The surface this binder covers is a run of strands and neighboring loops on a MoaD/ThiS family protein from Chloroflexota, where exposed aromatic rings lie beside charged side chains. The binder is a nanobody, numbered sequentially along its chain rather than by an antibody scheme. All structures and outcomes here are computed, and no experiment has tested them.

Target sequence: MRVTLFANFREHAGVKSFDLDLPACTTVQQAVEAIIQRYPALRRHWLNEAGEIHAHVHIFVNGEEYLTLPEAERTLLQPQDSLDFFPPVAGGQL

Starting nanobody: QVQLQESGGGLVQAGGSLRLSCAASGSFSKIDDFDWDRQAPGKQRELVATISRYGITYYADSVKGRFTISRDNAKNTVYLQMNSLKPEDTAVYYCNADVRISSTVSVDYWGQGTQVTVSS

At the outset, the binder's CDR2 loop lies across target Phe6, Phe60 and Phe86, while binder Asp35 and Asp108 form salt bridges with target Lys16. Each step changes the best design so far and is compared with it.

What happens with arginine in place of both Tyr54 and Gly55 in CDR2?

Result: The pair is predicted to destabilize the complex greatly, and no reliable binding arrangement emerges. Tyr54 had rested on target Asn62, Gly63 and Ser82, hydrogen bonding to the serine, while Gly55 had no lasting contact. Losing either the ring or glycine's backbone freedom could be responsible. The starting design stays.

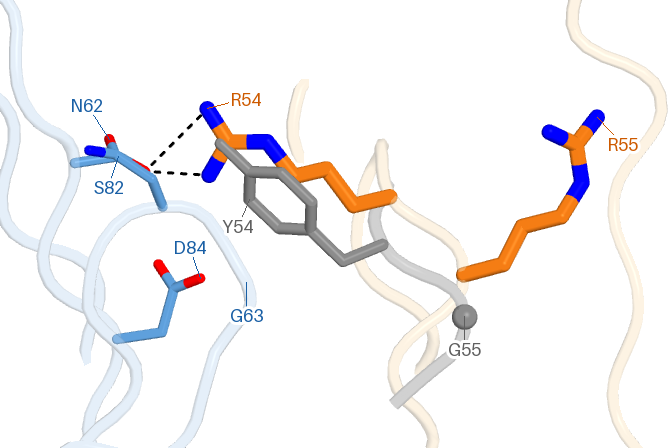
Arginines at binder positions 54 and 55 near target Asn62, Gly63 and Ser82, with old side chains gray, new ones orange and target residues blue. In every panel, a dashed line is a polar contact in that particular model; a bond that most other predictions lack is treated as absent in the text.

What does leucine in place of Tyr58 do in CDR2?

Result: This change is predicted to stabilize the complex and is carried forward. Leucine keeps tyrosine's contacts with target Phe86 and Pro87, gives up Ala7, and reaches Val89 and Ala90. Target Ala90 also gains contact with binder Leu47 and a backbone hydrogen bond to binder Tyr59. The smaller, branched side chain probably lets this nonpolar loop settle closer.

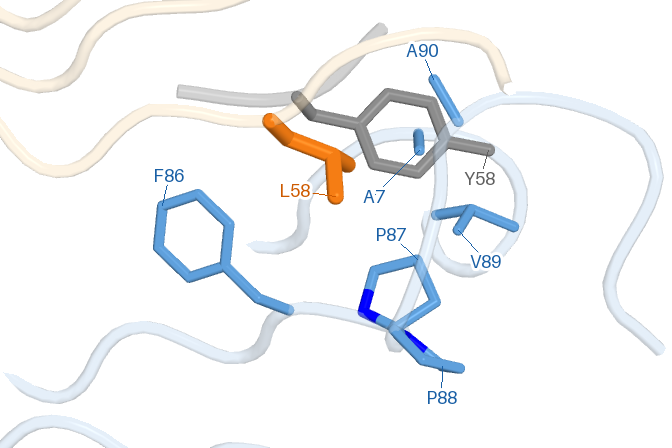
Leucine in place of Tyr58, beside target Phe86, Pro87, Val89 and Ala90.

How does the binder fare with lysine in place of Tyr54, phenylalanine in place of Leu58 and alanine in place of Asp98?

Result: A large destabilization is predicted, with no dependable placement of the binder, so the changes are dropped. They disturb three sites at once: the ring against target Ser82, the leucine against the nonpolar loop, and a CDR3 aspartate that touched target Lys16 and hydrogen bonded to Ser17. Their effects cannot be separated.

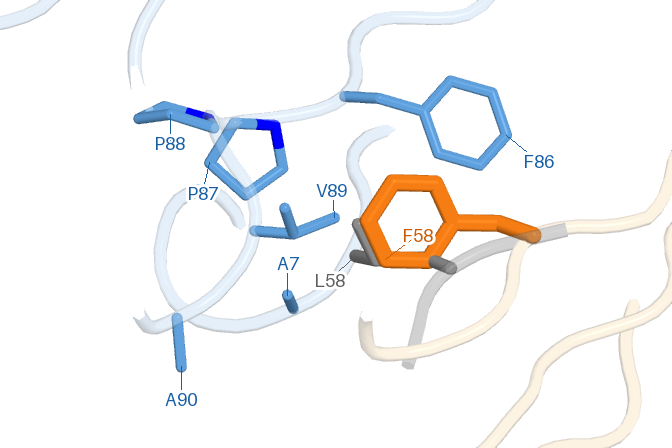
Phenylalanine in place of Leu58, near target Phe86, Pro87 and Val89.

What about tyrosine in place of Arg100 and lysine in place of Asp108, both in CDR3?

Result: Together they are predicted to destabilize the complex severely and are not kept. The binder's position becomes uncertain. Arg100 had sat near the like charge of target Arg2, whereas Asp108 had formed a salt bridge with target Lys16. Turning that attraction into repulsion is a plausible cause, though it is not tested alone.

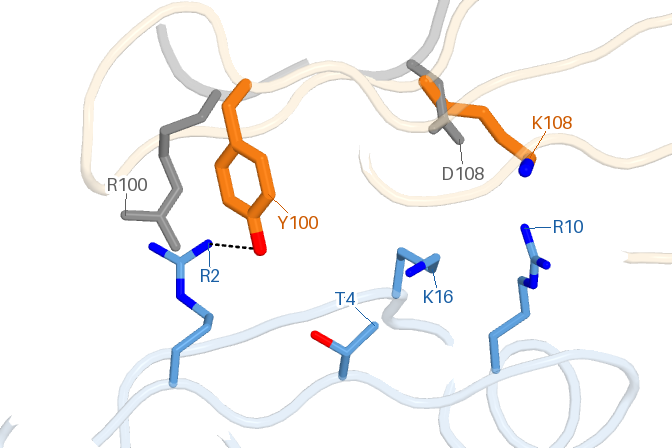
Tyrosine at binder position 100 and lysine at 108, with target Arg2 and Lys16.

What follows from histidine in place of Tyr54, with tyrosine in place of both Leu58 and Arg100?

Result: The complex is predicted to be far less stable, with no trustworthy arrangement to inspect. Restoring Tyr58 may forfeit leucine's fit against target Val89 and Ala90, but the starting design held together with that tyrosine, so it is unlikely to be the whole explanation. The Leu58 design stands.

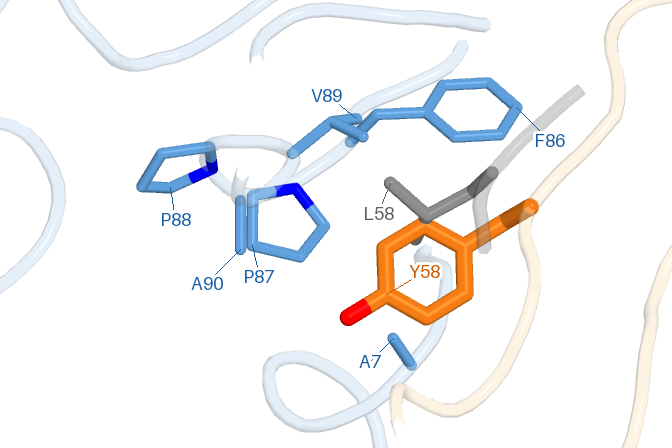
Tyrosine in place of Leu58, near target Phe86, Val89 and Ala90.

What is the effect of arginine in place of Tyr59 in CDR2 and valine in place of Thr104 in CDR3?

Result: These changes are predicted to destabilize the complex and are set aside. Position 59 trades its backbone hydrogen bond with target Ala90 for a bond to the backbone of Gly91. Position 104, which grazed target Arg2 and Asp19, now grazes only Asp19. Binder Asp35 gains a salt bridge to target Lys16, but the lost backbone pairing may matter more.

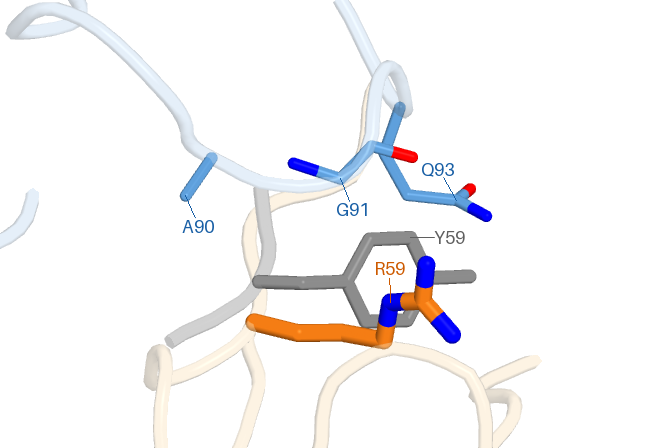
Arginine in place of Tyr59, beside target Ala90 and Gly91.

How does CDR3 respond to tryptophan in place of Arg100 and glutamine in place of Ser106?

Result: The prediction is a more stable complex, and this becomes the best design so far. Tryptophan lies against target Arg2, replacing a like-charge encounter with a broad ring of the kind that suits arginine. Gln106 keeps serine's hydrogen bond to target Arg2 and adds one to Ser17, while binder Asp98 gains a salt bridge with target Lys16. Either change could contribute.

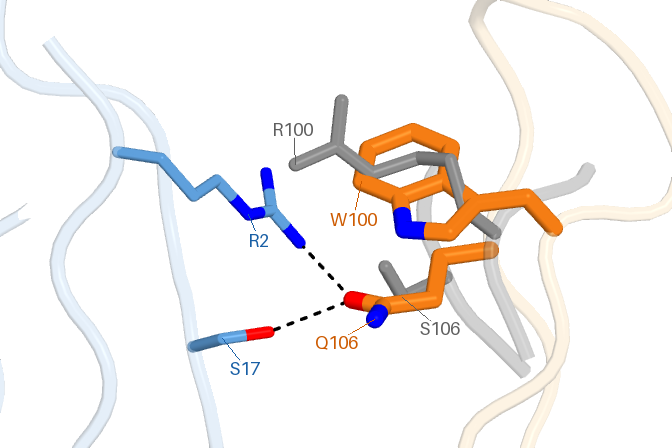
Tryptophan at binder position 100 and glutamine at 106, with target Arg2 and Ser17.

What comes of serine in place of each of Lys30 and Asp33 in CDR1 and Gln106 in CDR3?

Result: All three are carried forward, since together they are predicted to stabilize the complex. Ser30 hydrogen bonds to target Arg2, where lysine made no lasting contact. Ser33 stays against target Phe6 and exchanges a salt bridge with Arg10 for a hydrogen bond. Ser106 leaves target Arg2 and bonds to Ser17, including its backbone.

Binder Asp32 now reaches target Thr4, although it also nears the like charge of Asp84, and binder Asp98 loses its salt bridge. Small polar side chains may let CDR1 sit closer.

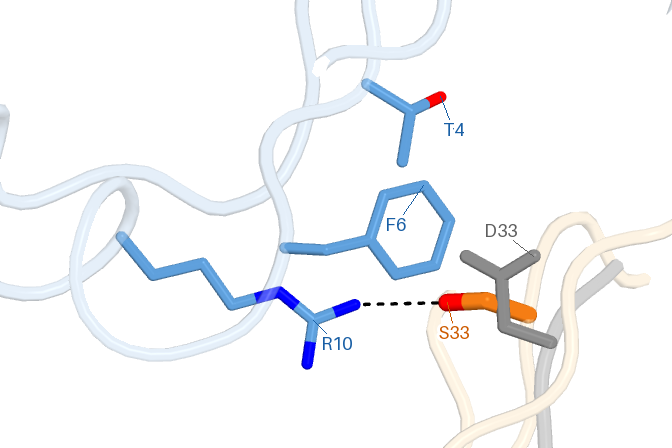
Serine in place of Asp33, near target Thr4, Phe6 and Arg10.

What happens with histidine in place of Tyr54, threonine in place of Ser102 and glutamate in place of Val107?

Result: Predicted stability is essentially unchanged, and the changes are not adopted. His54 still rests on target Asn62 and Gly63 and hydrogen bonds to Ser82, preserving most of tyrosine's role. In CDR3, position 102 loses only a glancing contact with target Arg2, and position 107 has no lasting contact either way.

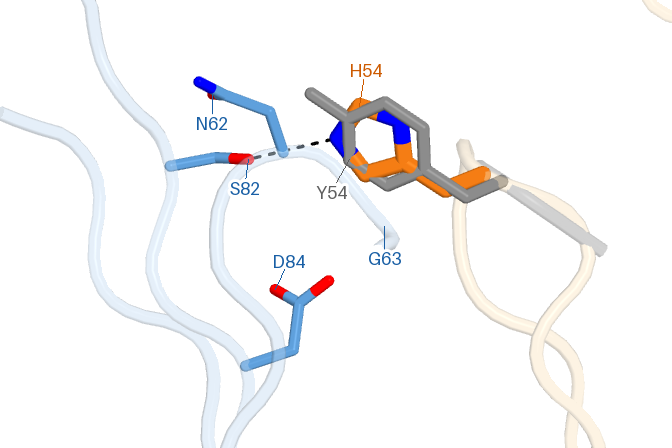
Histidine in place of Tyr54, beside target Asn62, Gly63 and Ser82.

What does histidine in place of Ser52 do in CDR2?

Result: This single change is predicted to destabilize the complex sharply and is discarded. Histidine keeps serine's contact with target Phe6 and adds packing and a hydrogen bond with Asp84. However, binder Asp32 stops packing against target Thr4, binder Ser33 loses its bond to target Arg10, and binder Leu47 leaves target Ala7. The larger side chain probably wedges the surfaces apart, so a local gain costs contacts elsewhere.

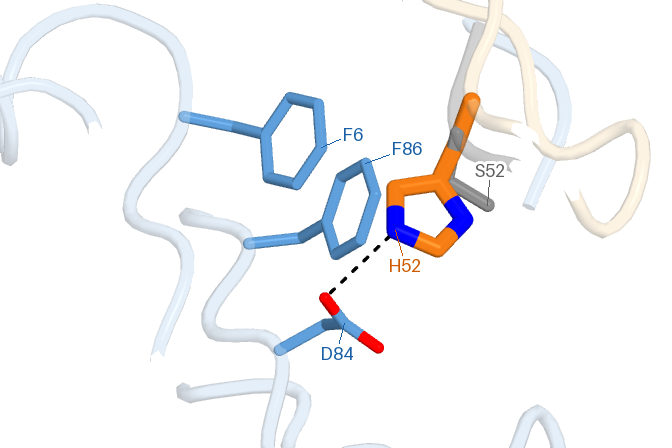
Histidine in place of Ser52, among target Phe6, Asp84 and Phe86.

How do valine in place of Ile31 in CDR1 and histidine in place of Tyr54 fare?

Result: They are predicted to leave stability about where it was, so the best design so far stays. Neither residue at position 31 has a lasting target contact, and His54 again holds the hydrogen bond to target Ser82. Binder Trp100 gains a bond to target Ser17, while the contacts with target Ala90 disappear without an evident net cost.

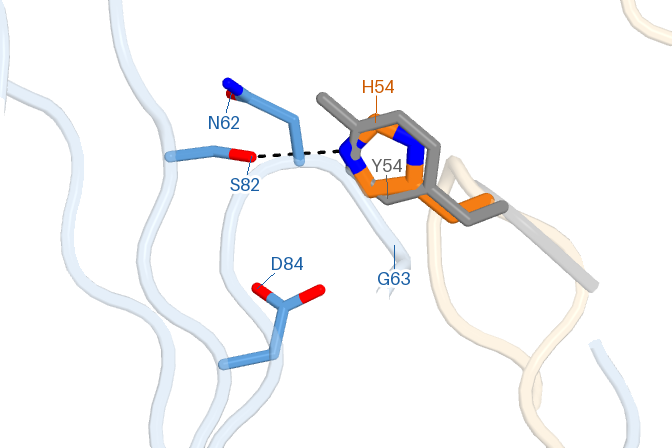
Histidine in place of Tyr54, with target Asn62, Gly63, Ser82 and Asp84.

What about alanine in place of Ser33 and leucine in place of Ile56?

Result: Destabilization is predicted, and neither is kept. Alanine still touches target Phe6 but lacks the hydroxyl that bonded to Arg10. In CDR2, Leu56 retains target Phe60 and Phe86 but loses Gly63, perhaps because it branches differently. Binder Asp32 also leaves target Thr4 for a salt bridge with Arg2. The cost could come from either change.

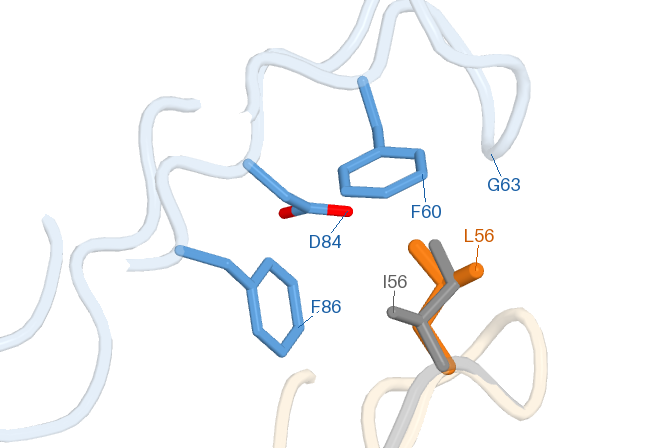
Leucine in place of Ile56, near target Phe60, Gly63 and Phe86.

What does histidine in place of Tyr54 do by itself?

Result: It is predicted neither to stabilize nor to destabilize the complex appreciably, and tyrosine stays. Histidine no longer packs against target Ser82 but keeps the hydrogen bond and the contacts with Asn62 and Gly63. Elsewhere, gains such as a salt bridge from binder Asp32 to target Arg2 accompany a few packing losses. Either polar ring appears adequate here.

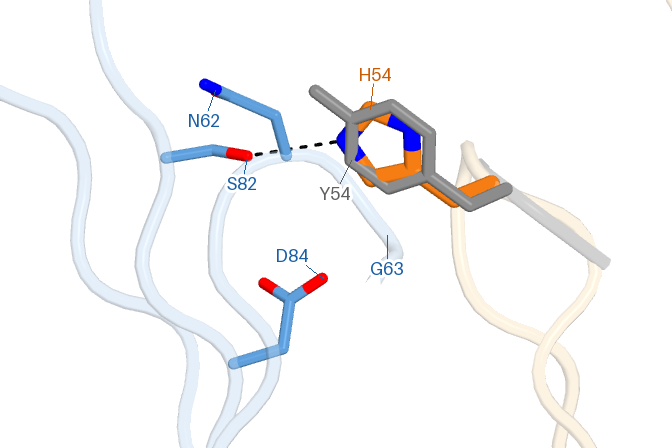
Histidine in place of Tyr54, next to target Asn62, Gly63 and Ser82.

What follows from aspartate in place of Ser52, histidine in place of Tyr54 and methionine in place of Thr104?

Result: The set is predicted to destabilize the complex heavily and is dropped, with no credible arrangement found. Since His54 alone is neutral, suspicion falls on the other two. Aspartate would bring added bulk and charge against target Phe6, near the negative Asp84, while methionine replaces a threonine that rested on target Asp19.

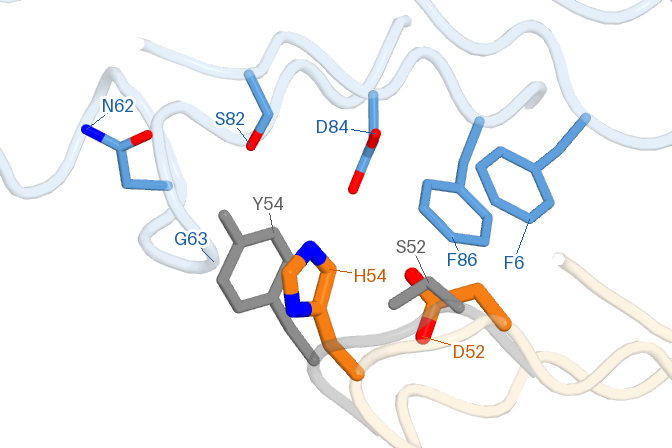
Aspartate at binder position 52 and histidine at 54, near target Phe6, Ser82 and Asp84.

How does the binder respond to valine in place of Thr50, tryptophan in place of Tyr54 and tyrosine in place of Asn96?

Result: Predicted stability falls steeply, and the changes are abandoned. Val50 still touches target Phe6, and Trp54 keeps most of tyrosine's contacts, including the bond to target Ser82. In CDR3, Tyr96 merely packs against target Lys16 where asparagine hydrogen bonded, and binder Asp35 loses its salt bridge to that lysine. Disrupting this polar cluster is a likely contributor.

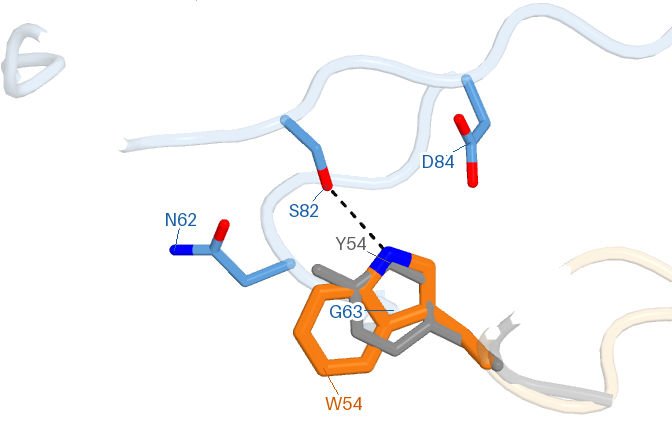
Tryptophan in place of Tyr54, beside target Asn62, Gly63 and Ser82.

What is the effect of serine in place of Arg53, isoleucine in place of Val99 and glutamate in place of Val107?

Result: No appreciable shift in stability is predicted, so the best design so far is retained. Ser53 removes a positive charge from CDR2 near target Arg2 but makes no lasting contact, and neither do positions 99 and 107, before or after. Any relief may be offset by the loss of binder Tyr59's backbone bond to target Ala90.

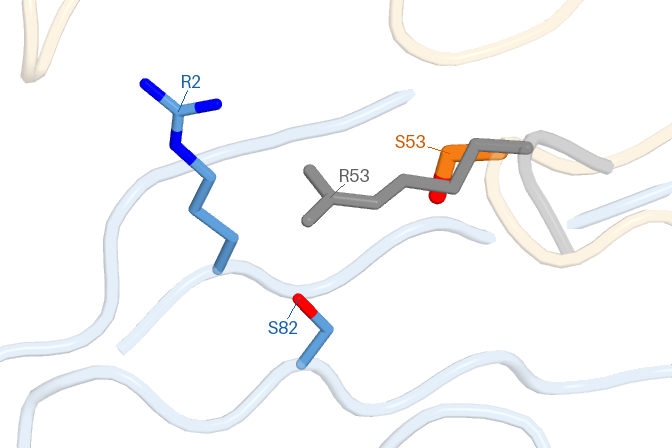
Serine in place of Arg53, with target Arg2 and Ser82.

What comes of methionine in place of Thr50 and tyrosine in place of Ser102?

Result: The pair is predicted to destabilize the complex and is not taken up. Met50 reaches target Ala7 as well as Phe6, while Tyr102 loses serine's faint contact with target Arg2. Binder Ser30 loses its bond to target Arg2, and binder Asp32 pairs with that arginine and stops packing against Thr4. Added bulk may shift CDR1.

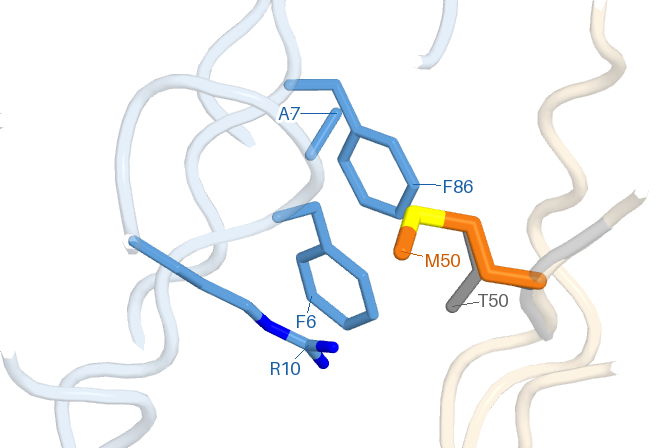
Methionine in place of Thr50, near target Phe6, Ala7 and Arg10.

What happens with valine in place of Ile31, histidine in place of Tyr54 and lysine in place of Ser106?

Result: A large destabilization of the complex is predicted, and the changes are not kept. Val31 and His54 were neutral together earlier, which points to Lys106. It still hydrogen bonds to target Ser17 but loses serine's bond to that residue's backbone, and binder Ser30 lets go of target Arg2. Since the long but uncharged glutamine was accommodated here, positive charge near target Arg2 and Lys16 may be the problem.

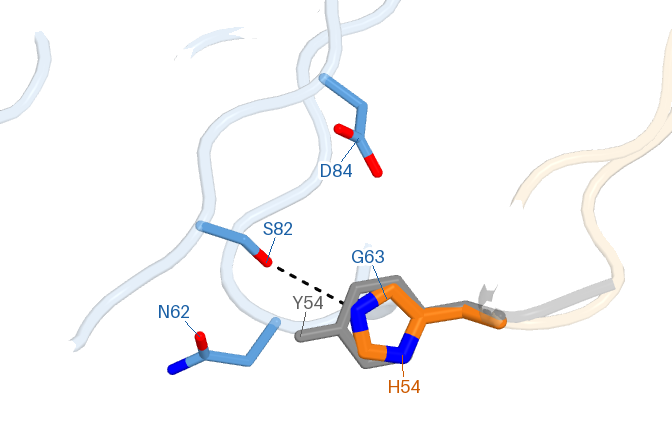
Histidine in place of Tyr54, near target Asn62, Gly63, Ser82 and Asp84.

The best design overall carries serine in place of Lys30 and Asp33, leucine in place of Tyr58 and tryptophan in place of Arg100. It is predicted to form a far more stable complex than the starting nanobody, with a confidently modelled interface.

Final nanobody: QVQLQESGGGLVQAGGSLRLSCAASGSFSSIDSFDWDRQAPGKQRELVATISRYGITLYADSVKGRFTISRDNAKNTVYLQMNSLKPEDTAVYYCNADVWISSTVSVDYWGQGTQVTVSS

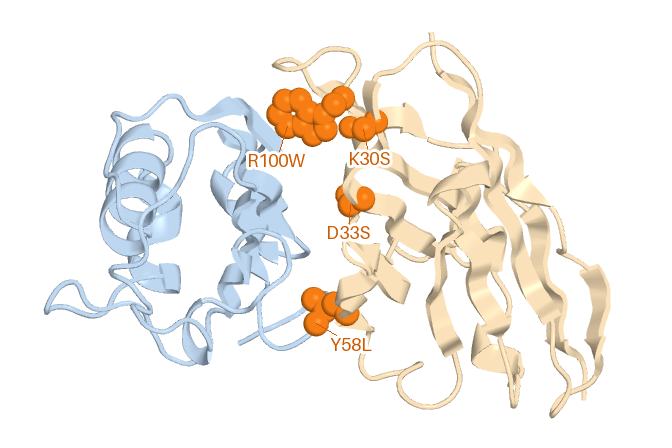
The whole final complex, with the target pale blue, the binder pale orange and side chains that differ from the start as orange spheres.

On this target, the predictions favor compact nonpolar side chains over the hydrophobic patch: binder Ile56 against target Phe60 and Phe86, and binder Leu58 against Phe86, Pro87, Val89 and Ala90. Around target Phe6 they favor small residues at binder positions 33, 50 and 52, with a hydroxyl at 33 to reach target Arg10. Binder position 54 takes a hydrogen-bonding ring, tyrosine or histidine, beside target Ser82.

Along the charged side, the favored design surrounds target Lys16 with binder Asp35, Asn96, Asp98 and Asp108. It meets target Arg2 with binder Ser30 and Trp100, and target Ser17 with binder Ser106. The predictions argue against bulk at position 52, lysine at 106 and, less directly, disturbing the partners of target Lys16. They give no reason to pursue an extra contact that displaces the neighboring ones.